# A nanobody against a Streptomyces anti-sigma factor antagonist

The starting design is a nanobody that rests its three CDR loops and part of its framework against an anti-sigma factor antagonist from Streptomyces. All structures and binding outcomes here are computed predictions, not laboratory measurements.

Target: MTQQGAPRREAPPPAAITPERFRADRSATPHACAYGVGGYTVVELHGEIDIVGRECVGLELDRATSPPAPSVVIDLTPTCFFDCSGLELVCRAYRRVRDRGGRLRVVCDSPLILRTLRVGGLLDVVCPVPTLADALRDD

Starting nanobody: EVQLVESGGGLVQPGRSLTLSCAASGFTVSDNLMGWYRQAPGKQRELVAAILEGFTQYADSVKGRFTISRDNAKNSIYLQMNSLRPEDTALYYCAASDLRSLGRNYWGQGTQVTVSS

Backbone model:
């Protein structure tokens, strides 16, 4: 029983397509999902993290890094693509966590994204680990 | 001034091949994340292929058919498109991302690829 959530509204014209689905291929649209686990707030970045997705993903990262002493994991596992917009988002999150006395972990196993982090000067700053389980360990 | 100039688009039959070129000026392709995007009518722009130093990535829909490459001496990137399908019809854009200054993305004007009988 897969519940897509109730249709929000709108009288769709054809039977199979609603305005929401027609307007957005939501699986390709960049977005962020946040949840708590192990004392961390985990923020998953989905899709192509470029100029298009920067604002909404940035709002979620700002929310996650706003508490005092935030413990945050940025999980790039579901990230398909990552450019200078993604670097800016990660850099901003790192600075916010640092300034608030928290801790930041990054999960990434994509060779291209890891290279992007290196060329952008963030690899040795955020020191990504390959899995969420690794990021949640304190040692 | 940074400029990206795409060329090589056209009308081709399904199953045929086409090579797109993007010549860059005002920056060095070998130092930057370079990519090809495409936008079909009524759809959002999507990543097709990207290259940074020796690393490449492809959209699932083009893996095995398209190849991105770089020629540093000509300061250019290419997209070899084999086994073209009607769903590959789109305006193709060259893009560059300046990773070192946290700067901006740069886009070319686009070149049209139409795959049709």
């Amino acid at each position: 029983m897969t519940q897509q959530g109730a249709p929000r509204r709108e009288a769709p014209p054809p039977a199979a397509i609603t305005p929401e689905r027609f307007r957005a291929d939501r699986s390709a649209t960049p977005h962020a999902c946040a949840y708590g686990v192990g004392g961390y707030t985990v923020v998953e970045l989905h899709g192509e993290i470029d100029i298009v997705g920067r604002e909404c993903v940035g709002l979620e990262l700002d929310r996650a890094t706003s508490p005092p002493a935030p413990s945050v994991v940025i999980d790039l596992t579901p990230t398909c693509f990552f450019d200078c917009s993604g670097l800016e988002l990660v850099c901003r999150a790192y600075r916010r966590v640092r300034d608030r006395g928290g801790r930041l972990r990054v999960v990434c196993d994509s060779p291209l994204i890891l290279r992007t982090l290196r060329v952008g000067g963030l690899l040795d700053v955020v020191c990504p680990v390959p899995t969420l389980a690794d990021a949640l360990r304190d040692d | 001034e940074v400029q990206l100039v795409e060329s090589g688009g056209g009308l081709v039959q399904p199953g045929r091949s086409l090579t797109l070129s993007c010549a860059a000026s005002g920056f060095t392709v070998s130092d930057n994340l370079m990519g090809w995007y495409r936008q079909a009518p009524g759809k959002q722009r999507e990543l097709v292929a990207a290259i940074l130093e020796g690393f490449t990535q492809y959209a699932d829909s083009v893996k095995g058919r398209f190849t991105i490459s770089r020629d540093n001496a000509k300061n250019s990137i290419y997209l070899q498109m084999n086994s073209l399908r009607p769903e590959d019809t789109a305006l193709y854009y060259c893009a560059a991302s300046d990773l070192r200054s946290l700067g901006r993305n740069y886009w070319g004007q686009g070149t049209q690829v139409t795959v049709s009988s």

Numbering runs sequentially along each chain, not by an antibody scheme. The nanobody's Leu33, Tyr37, Leu47 and Ala50 gather around target Phe81. CDR2 lies along the target helix from Pro111 to Val119, while CDR3 reaches target Asp83, Cys84 and Leu87.

Each mutant is made from, and compared with, the best design so far, called the template. Replaced residues always belong to the nanobody, and the residues they touch to the target.

## 1. A50M + Q57W + L99Q

Ala50 touches target Phe81, Gln57 hydrogen-bonds to the Cys80 backbone, and Leu99 lies among Asp83, Cys84, Leu87, Thr116 and Val119. The mutant shows a large predicted loss and has no reliable pose. Crowding near Phe81 or a polar amide in a largely nonpolar site could be responsible.

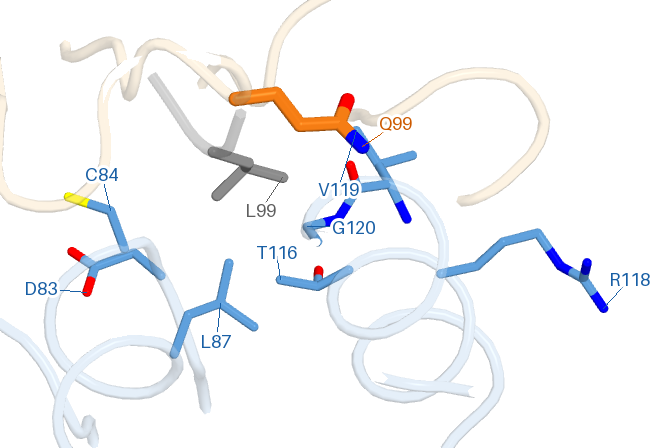
L99Q overlaid on the template's pose near target Leu87 and Val119, with the old side chain gray, the new orange and target residues blue. The close-ups each come from a single predicted structure, whose polar contacts are dashed; the discussion ignores those that don't recur across predictions.

## 2. F55V

Phe55 in CDR2 rests against target Pro111, Leu112 and Arg115. Valine brings a predicted gain, and this mutant becomes the template. Val55 keeps Pro111 and Leu112, so the ring appears dispensable, although the contacts do not explain the improvement.

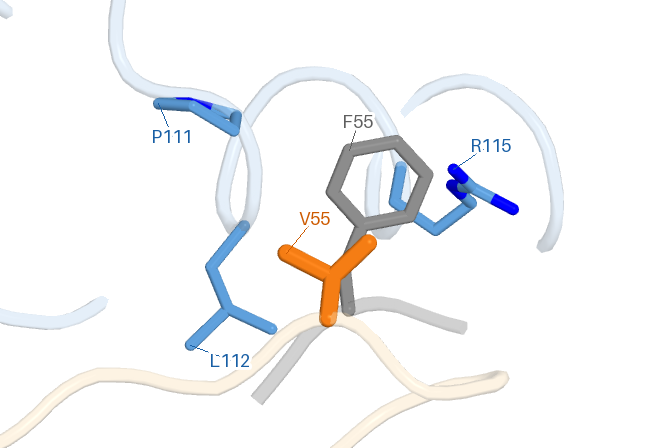
F55V beside target Pro111, Leu112 and Arg115.

## 3. L52Y + V55W + N105D + Y106K

Leu52 and Val55 line the target helix bearing Arg115, Asn105 hydrogen-bonds to Asp83, and Tyr106 has no regular partner. A large loss is predicted, with no dependable placement. Two bulky rings may crowd the helix, and Asp105 would put one carboxylate beside another.

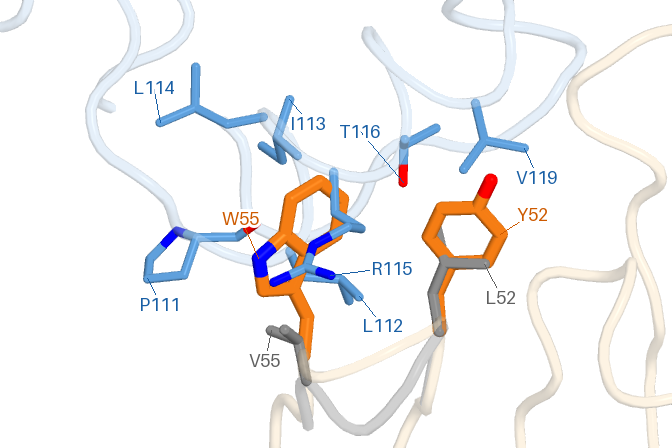
V55W and L52Y overlaid on the template's pose, near target Leu112, Arg115 and Val119.

## 4. Q57M + N105E

Gln57 bonds to the target's Cys80 backbone and touches Leu112, while Asn105 bonds to Asp83. Replacing both gives a predicted loss. The pose shifts and both hydrogen bonds disappear. Met57 still touches Cys80 and Leu112, and Glu105 reaches Ile51, but its charge lies near Asp83, which probably repels it.

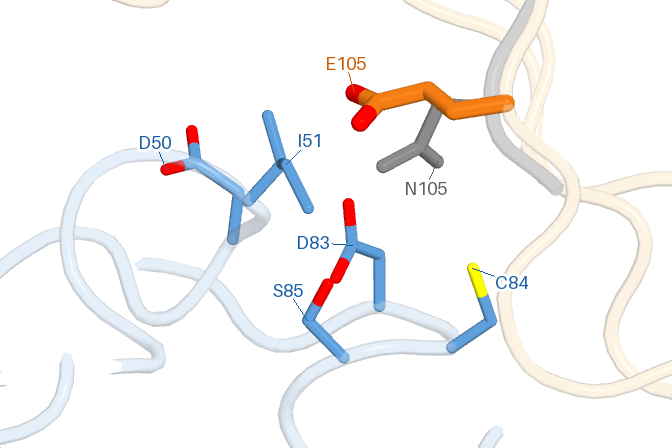
N105E near target Ile51 and Asp83.

## 5. Q57H + L102Y + N105Y

The same two amides are replaced along with Leu102 in CDR3, which touches only target Leu87. The result is a large predicted gain, and all three replacements enter the template.

In a shifted pose, His57 keeps the Cys80 backbone bond, adds one to Glu48 and touches Phe81. Tyr102 spreads over Leu87, Glu88, Cys91 and Leu122 and bonds to the Gly120 backbone. Tyr105 lies against Cys84 and hydrogen-bonds to Asp83, Ser85 and the Ile51 backbone. Rings bearing polar groups plausibly suit this mixed surface by supplying both packing and hydrogen bonds, though this mutant cannot apportion the credit.

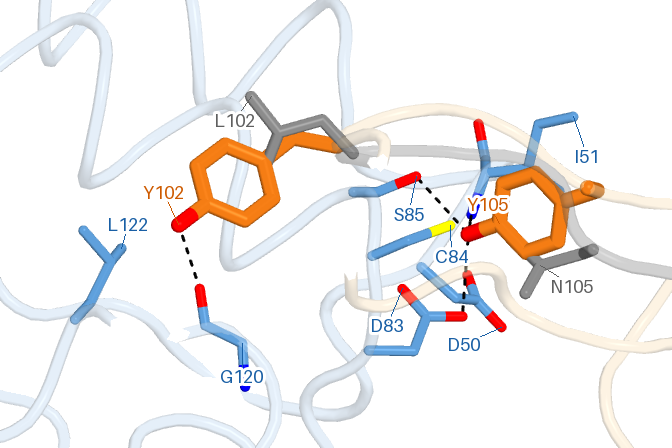
N105Y and L102Y with target Ile51, Asp83, Ser85, Gly120 and Leu122.

## 6. L52V + V55L + Y102M

Leu52 touches target Arg115 and Thr116, Val55 touches Leu112 and Arg115, and Tyr102 covers the Leu87 patch. Predicted binding is essentially unchanged, and the template stays. Val52 only grazes the helix, Leu55 adds Pro111, and Met102 retains most of the patch without the Gly120 bond. That bond may be optional, unless the replacements offset one another.

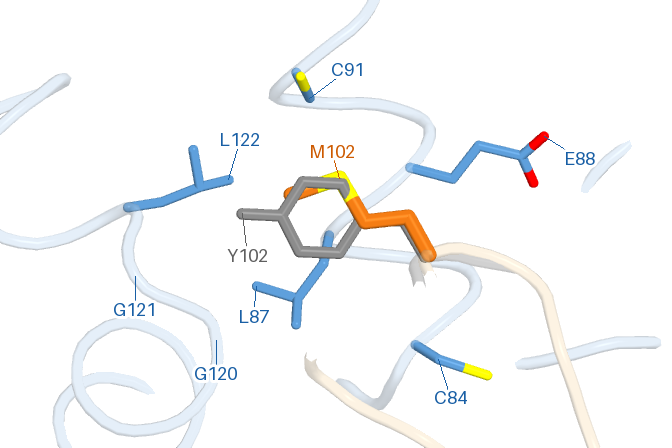
Y102M against target Leu87, Glu88, Cys91 and Leu122.

## 7. Y105N

Tyr105, bonded to target Ile51, Asp83 and Ser85, reverts to asparagine. This alone produces a predicted loss. Asn105 scarcely reaches Asp83 and Cys84, and the nanobody's Tyr37, His57 and Ser97 each lose a packing contact. The tyrosine therefore contributes, perhaps by steadying the wider interface as well as through its own bonds.

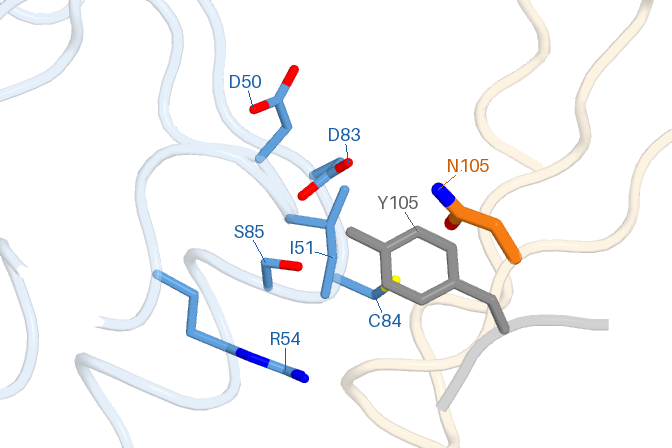
Y105N beside target Ile51, Asp83, Cys84 and Ser85.

## 8. L52R + S97N + L99D + Y102R

Leu52 meets target Arg115, Ser97 bonds to the Cys84 backbone, and Leu99 and Tyr102 share Leu87. The predicted loss is large, and no trustworthy pose emerges. Three packing residues become charged, which probably makes them costly to bury, and Arg52 would also face the positive Arg115.

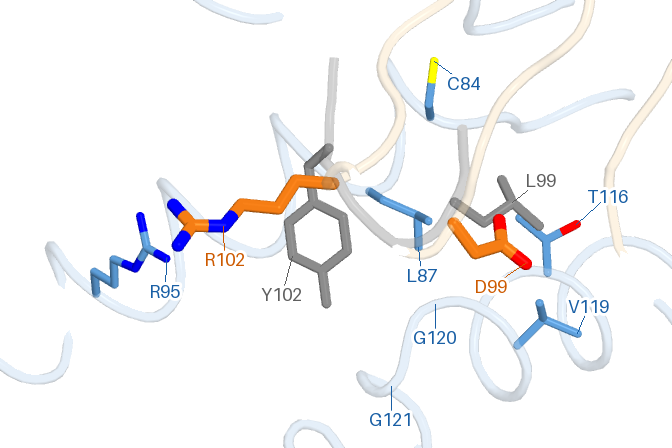
Y102R and L99D overlaid on the template's pose, near target Cys84, Leu87 and Val119.

## 9. L33K + E53D + S97Y + G103I

Leu33 touches target Phe81 and Asp83, and Glu53 forms salt bridges with Arg115 and Arg118. Ser97 bonds to Cys84, and the Gly103 backbone to Arg54 and Cys84. Together the replacements cause a large predicted loss, leaving the pose uncertain. Bulk at 97 and 103 may push CDR3 away, and lysine seems a poor partner for Phe81.

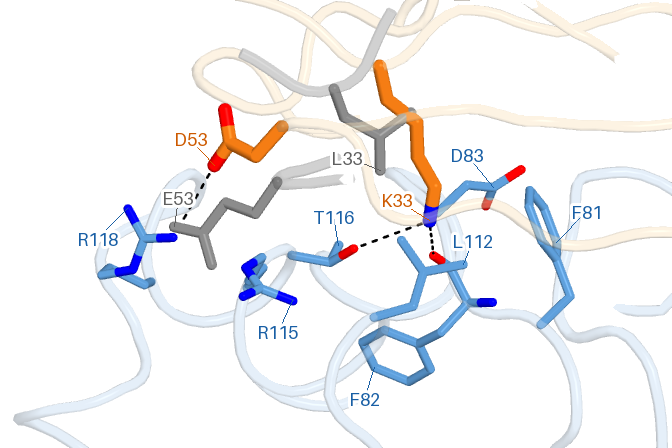
L33K and E53D with target Phe81, Asp83, Arg115 and Arg118.

## 10. Y58K + D98Y + Y102V + Y105N

Tyr58 has no lasting contact and Asp98 only brushes target Cys84, whereas Tyr102 and Tyr105 pack broadly around Leu87 and Asp83. A large predicted loss follows. The pose shifts, with Lys58 and Tyr98 adding no contacts. Val102 merely grazes Glu88, and Asn105 keeps just the Asp83 bond. Removal of the two CDR3 rings is the likeliest cause.

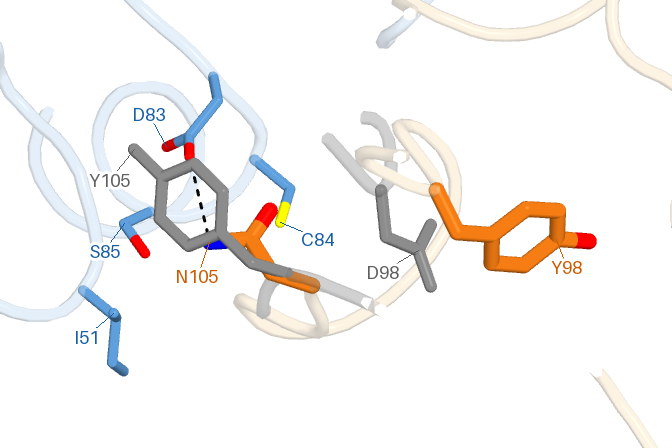
Y105N and D98Y near target Asp83 and Cys84, with the template overlaid on the new pose.

## 11. H57M + Y102W

His57 hydrogen-bonds to target Glu48 and the Cys80 backbone, and Tyr102 to the Gly120 backbone. This pair gives a large predicted loss. Trp102 reproduces the tyrosine's contacts, but Met57 touches only Leu112, and in the shifted pose the nanobody's Tyr37 leaves target Asp50. Suspicion falls on methionine, which cannot supply the histidine's hydrogen bonds.

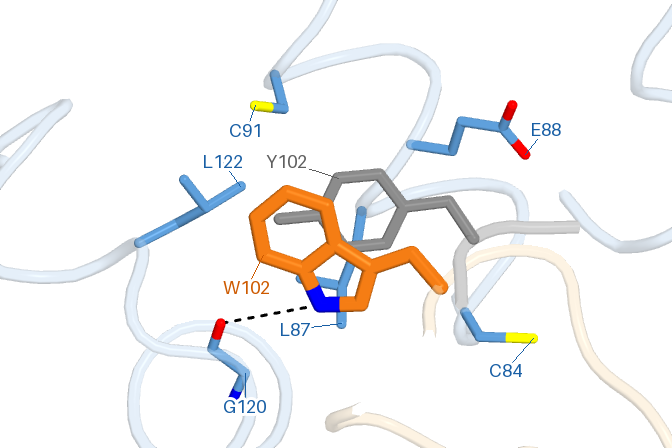
Y102W near target Leu87 and Gly120, with the template overlaid on the new pose.

## 12. Y102W

Tyr102, spanning target Leu87, Cys91 and Leu122, is now replaced alone. The prediction is about level, so tyrosine stays. Trp102 covers the same residues and also bonds to the Gly120 backbone. Either ring appears to serve, which points to H57M as the source of the preceding loss.

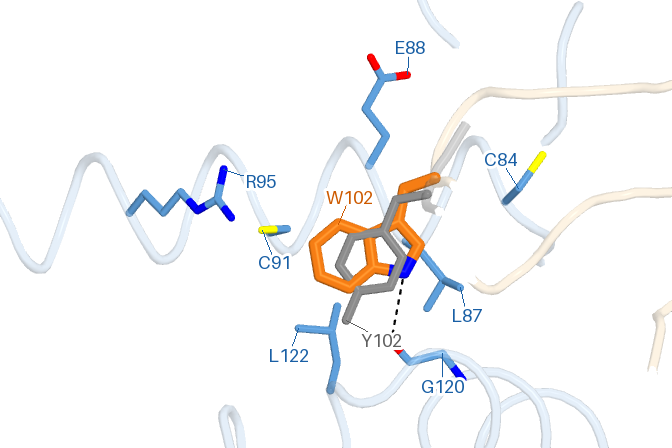
Y102W against target Leu87, Cys91, Gly120 and Leu122.

## 13. D31G + L52I + L99I + G103Q

Asp31 grazes target Val119, Leu52 and Leu99 both touch Thr116, and Gly103 makes backbone bonds to Arg54 and Cys84. The mutant registers a predicted loss. Gly31 remains peripheral, neither isoleucine holds Thr116, and Gln103 loses both bonds. Branching near the backbone may fit the helix less well, and a side chain at 103 may hinder close approach.

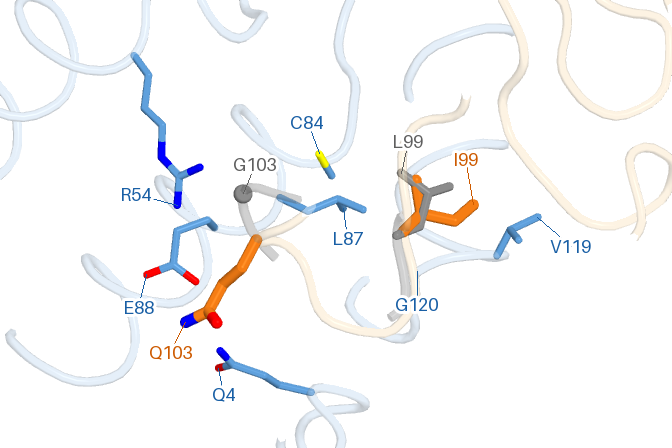
L99I and G103Q near target Arg54, Cys84 and Leu87, with the template overlaid on the new pose.

## 14. V55Y + R100L

Val55 sits on target Leu112 and Arg115, while Arg100 hardly reaches Val119. A predicted gain carries both replacements into the template. Tyr55 lies against Pro111 and Leu112, Leu100 stays marginal, and the nanobody's Glu53 loses its bridge to Arg118. A ring against proline may help, as may less positive charge near the target's arginines, but neither effect is isolated.

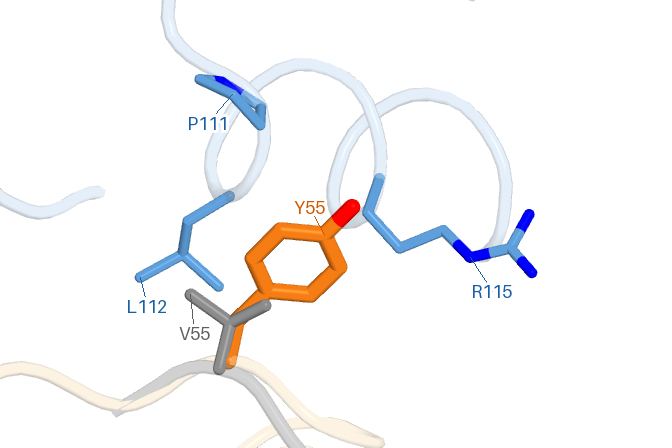
V55Y beside target Pro111, Leu112 and Arg115.

## 15. D31N + N32Y + L33I + E53D

In CDR1, Asp31 skims target Val119, Asn32 has no consistent partner, and Leu33 touches Phe81 and Asp83. Glu53 in CDR2 pairs with Arg115. The four replacements yield a predicted gain and join the template. Ile33 keeps the same partners, Asp53 keeps the salt bridge, and Asn31 and Tyr32 add nothing evident, so the contacts leave this gain unexplained.

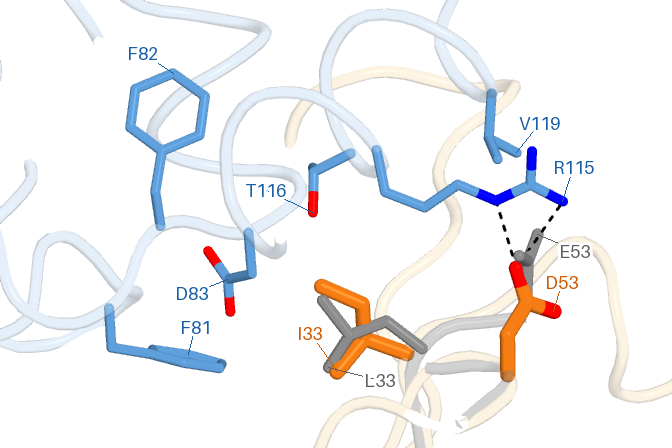
L33I and E53D with target Phe81, Asp83 and Arg115.

## 16. S97T + G103D

Ser97 and Gly103 both hydrogen-bond to the target's Cys84 backbone, and Gly103 also to Arg54. Here the prediction is a large loss. Thr97 still touches Cys84 and Asp103 only just does, but all three bonds vanish. This close approach probably leaves little room for added atoms, and the nearby acidic target residues may disfavor aspartate.

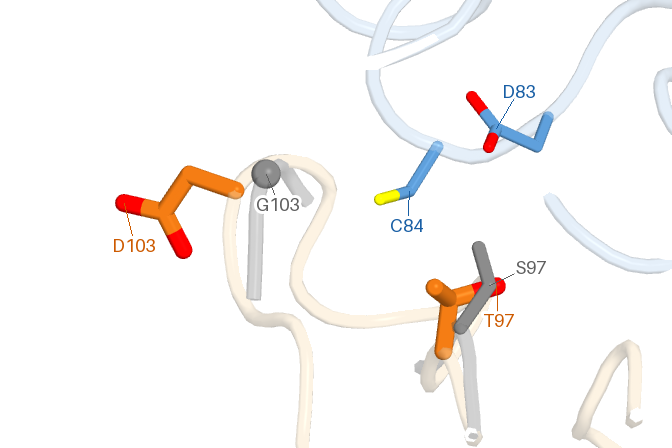
S97T and G103D at target Asp83 and Cys84, with the template overlaid on the new pose.

## 17. H57Q + L99F + Y102L + Y105D

His57 engages target Glu48 and Cys80, Leu99 and Tyr102 share Leu87, and Tyr105 bonds to Asp83. The outcome is a large predicted loss without a credible pose. Three hydrogen-bonding rings are removed at once, Asp105 probably repels Asp83, and Phe99 may be too large for its site.

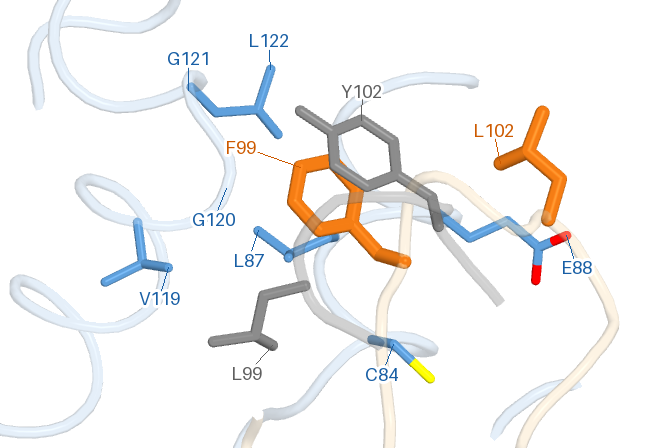
Y102L and L99F overlaid on the template's pose, near target Leu87, Val119 and Leu122.

## 18. Y55I + H57M

Tyr55 rests on target Pro111, Leu112 and Arg115, and His57 bonds to Glu48 and Cys80. The mutant suffers a large predicted loss. Ile55 keeps all three partners, whereas Met57 touches Glu48 and Phe81 without hydrogen bonds, and the nanobody's Trp107 leaves target Ile51. As in mutant 11, losing the histidine is the more likely cause.

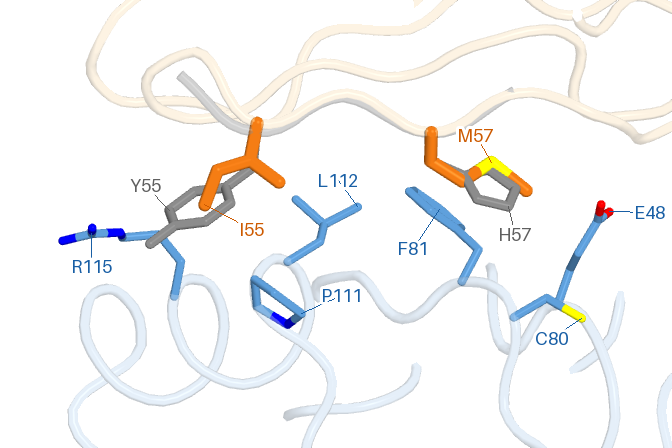
H57M and Y55I near target Glu48, Cys80 and Leu112, with the template overlaid on the new pose.

## The final design and what the target asks of a binder

The best design is mutant 15, which has a confidently modelled interface and a large predicted gain over the start. It carries D31N + N32Y + L33I + E53D + F55Y + Q57H + R100L + L102Y + N105Y.

Final nanobody: EVQLVESGGGLVQPGRSLTLSCAASGFTVSNYIMGWYRQAPGKQRELVAAILDGYTHYADSVKGRFTISRDNAKNSIYLQMNSLRPEDTALYYCAASDLLSYGRYYWGQGTQVTVSS

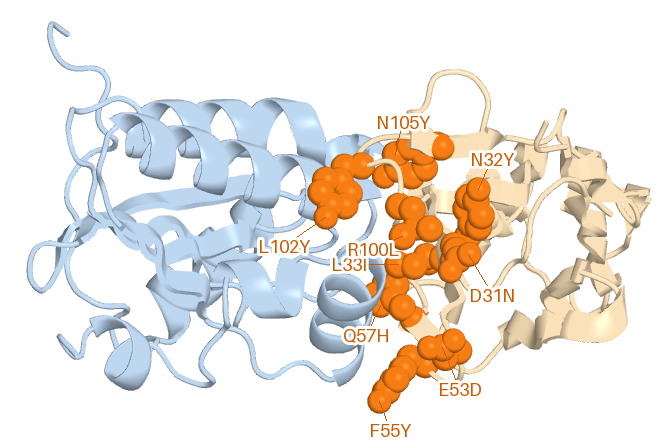
The final complex, with the target pale blue, the nanobody pale orange and side chains that differ from the start as orange spheres.

The predictions favor rings that both pack and hydrogen-bond at three nanobody positions: histidine at 57 against target Glu48 and Cys80, tyrosine at 105 against Ile51, Asp83 and Ser85, and tyrosine or tryptophan at 102 over the Leu87 patch, where methionine may also serve. They favor small residues, Ser97 and Gly103, where CDR3 meets the target's Cys84 backbone.

The preferred designs also keep nonpolar side chains at 33, 47 and 50 around target Phe81, leucines at 52 and 99 against Thr116, and an acid at 53 opposite Arg115. Position 55 accepts hydrophobic side chains of several sizes.

The predictions disfavor methionine at 57, asparagine or an acid at 105, polar or charged groups at 99, and larger residues at 97 and 103. Apart from asparagine at 105, these warnings rest on mutants with several replacements and are correspondingly less certain.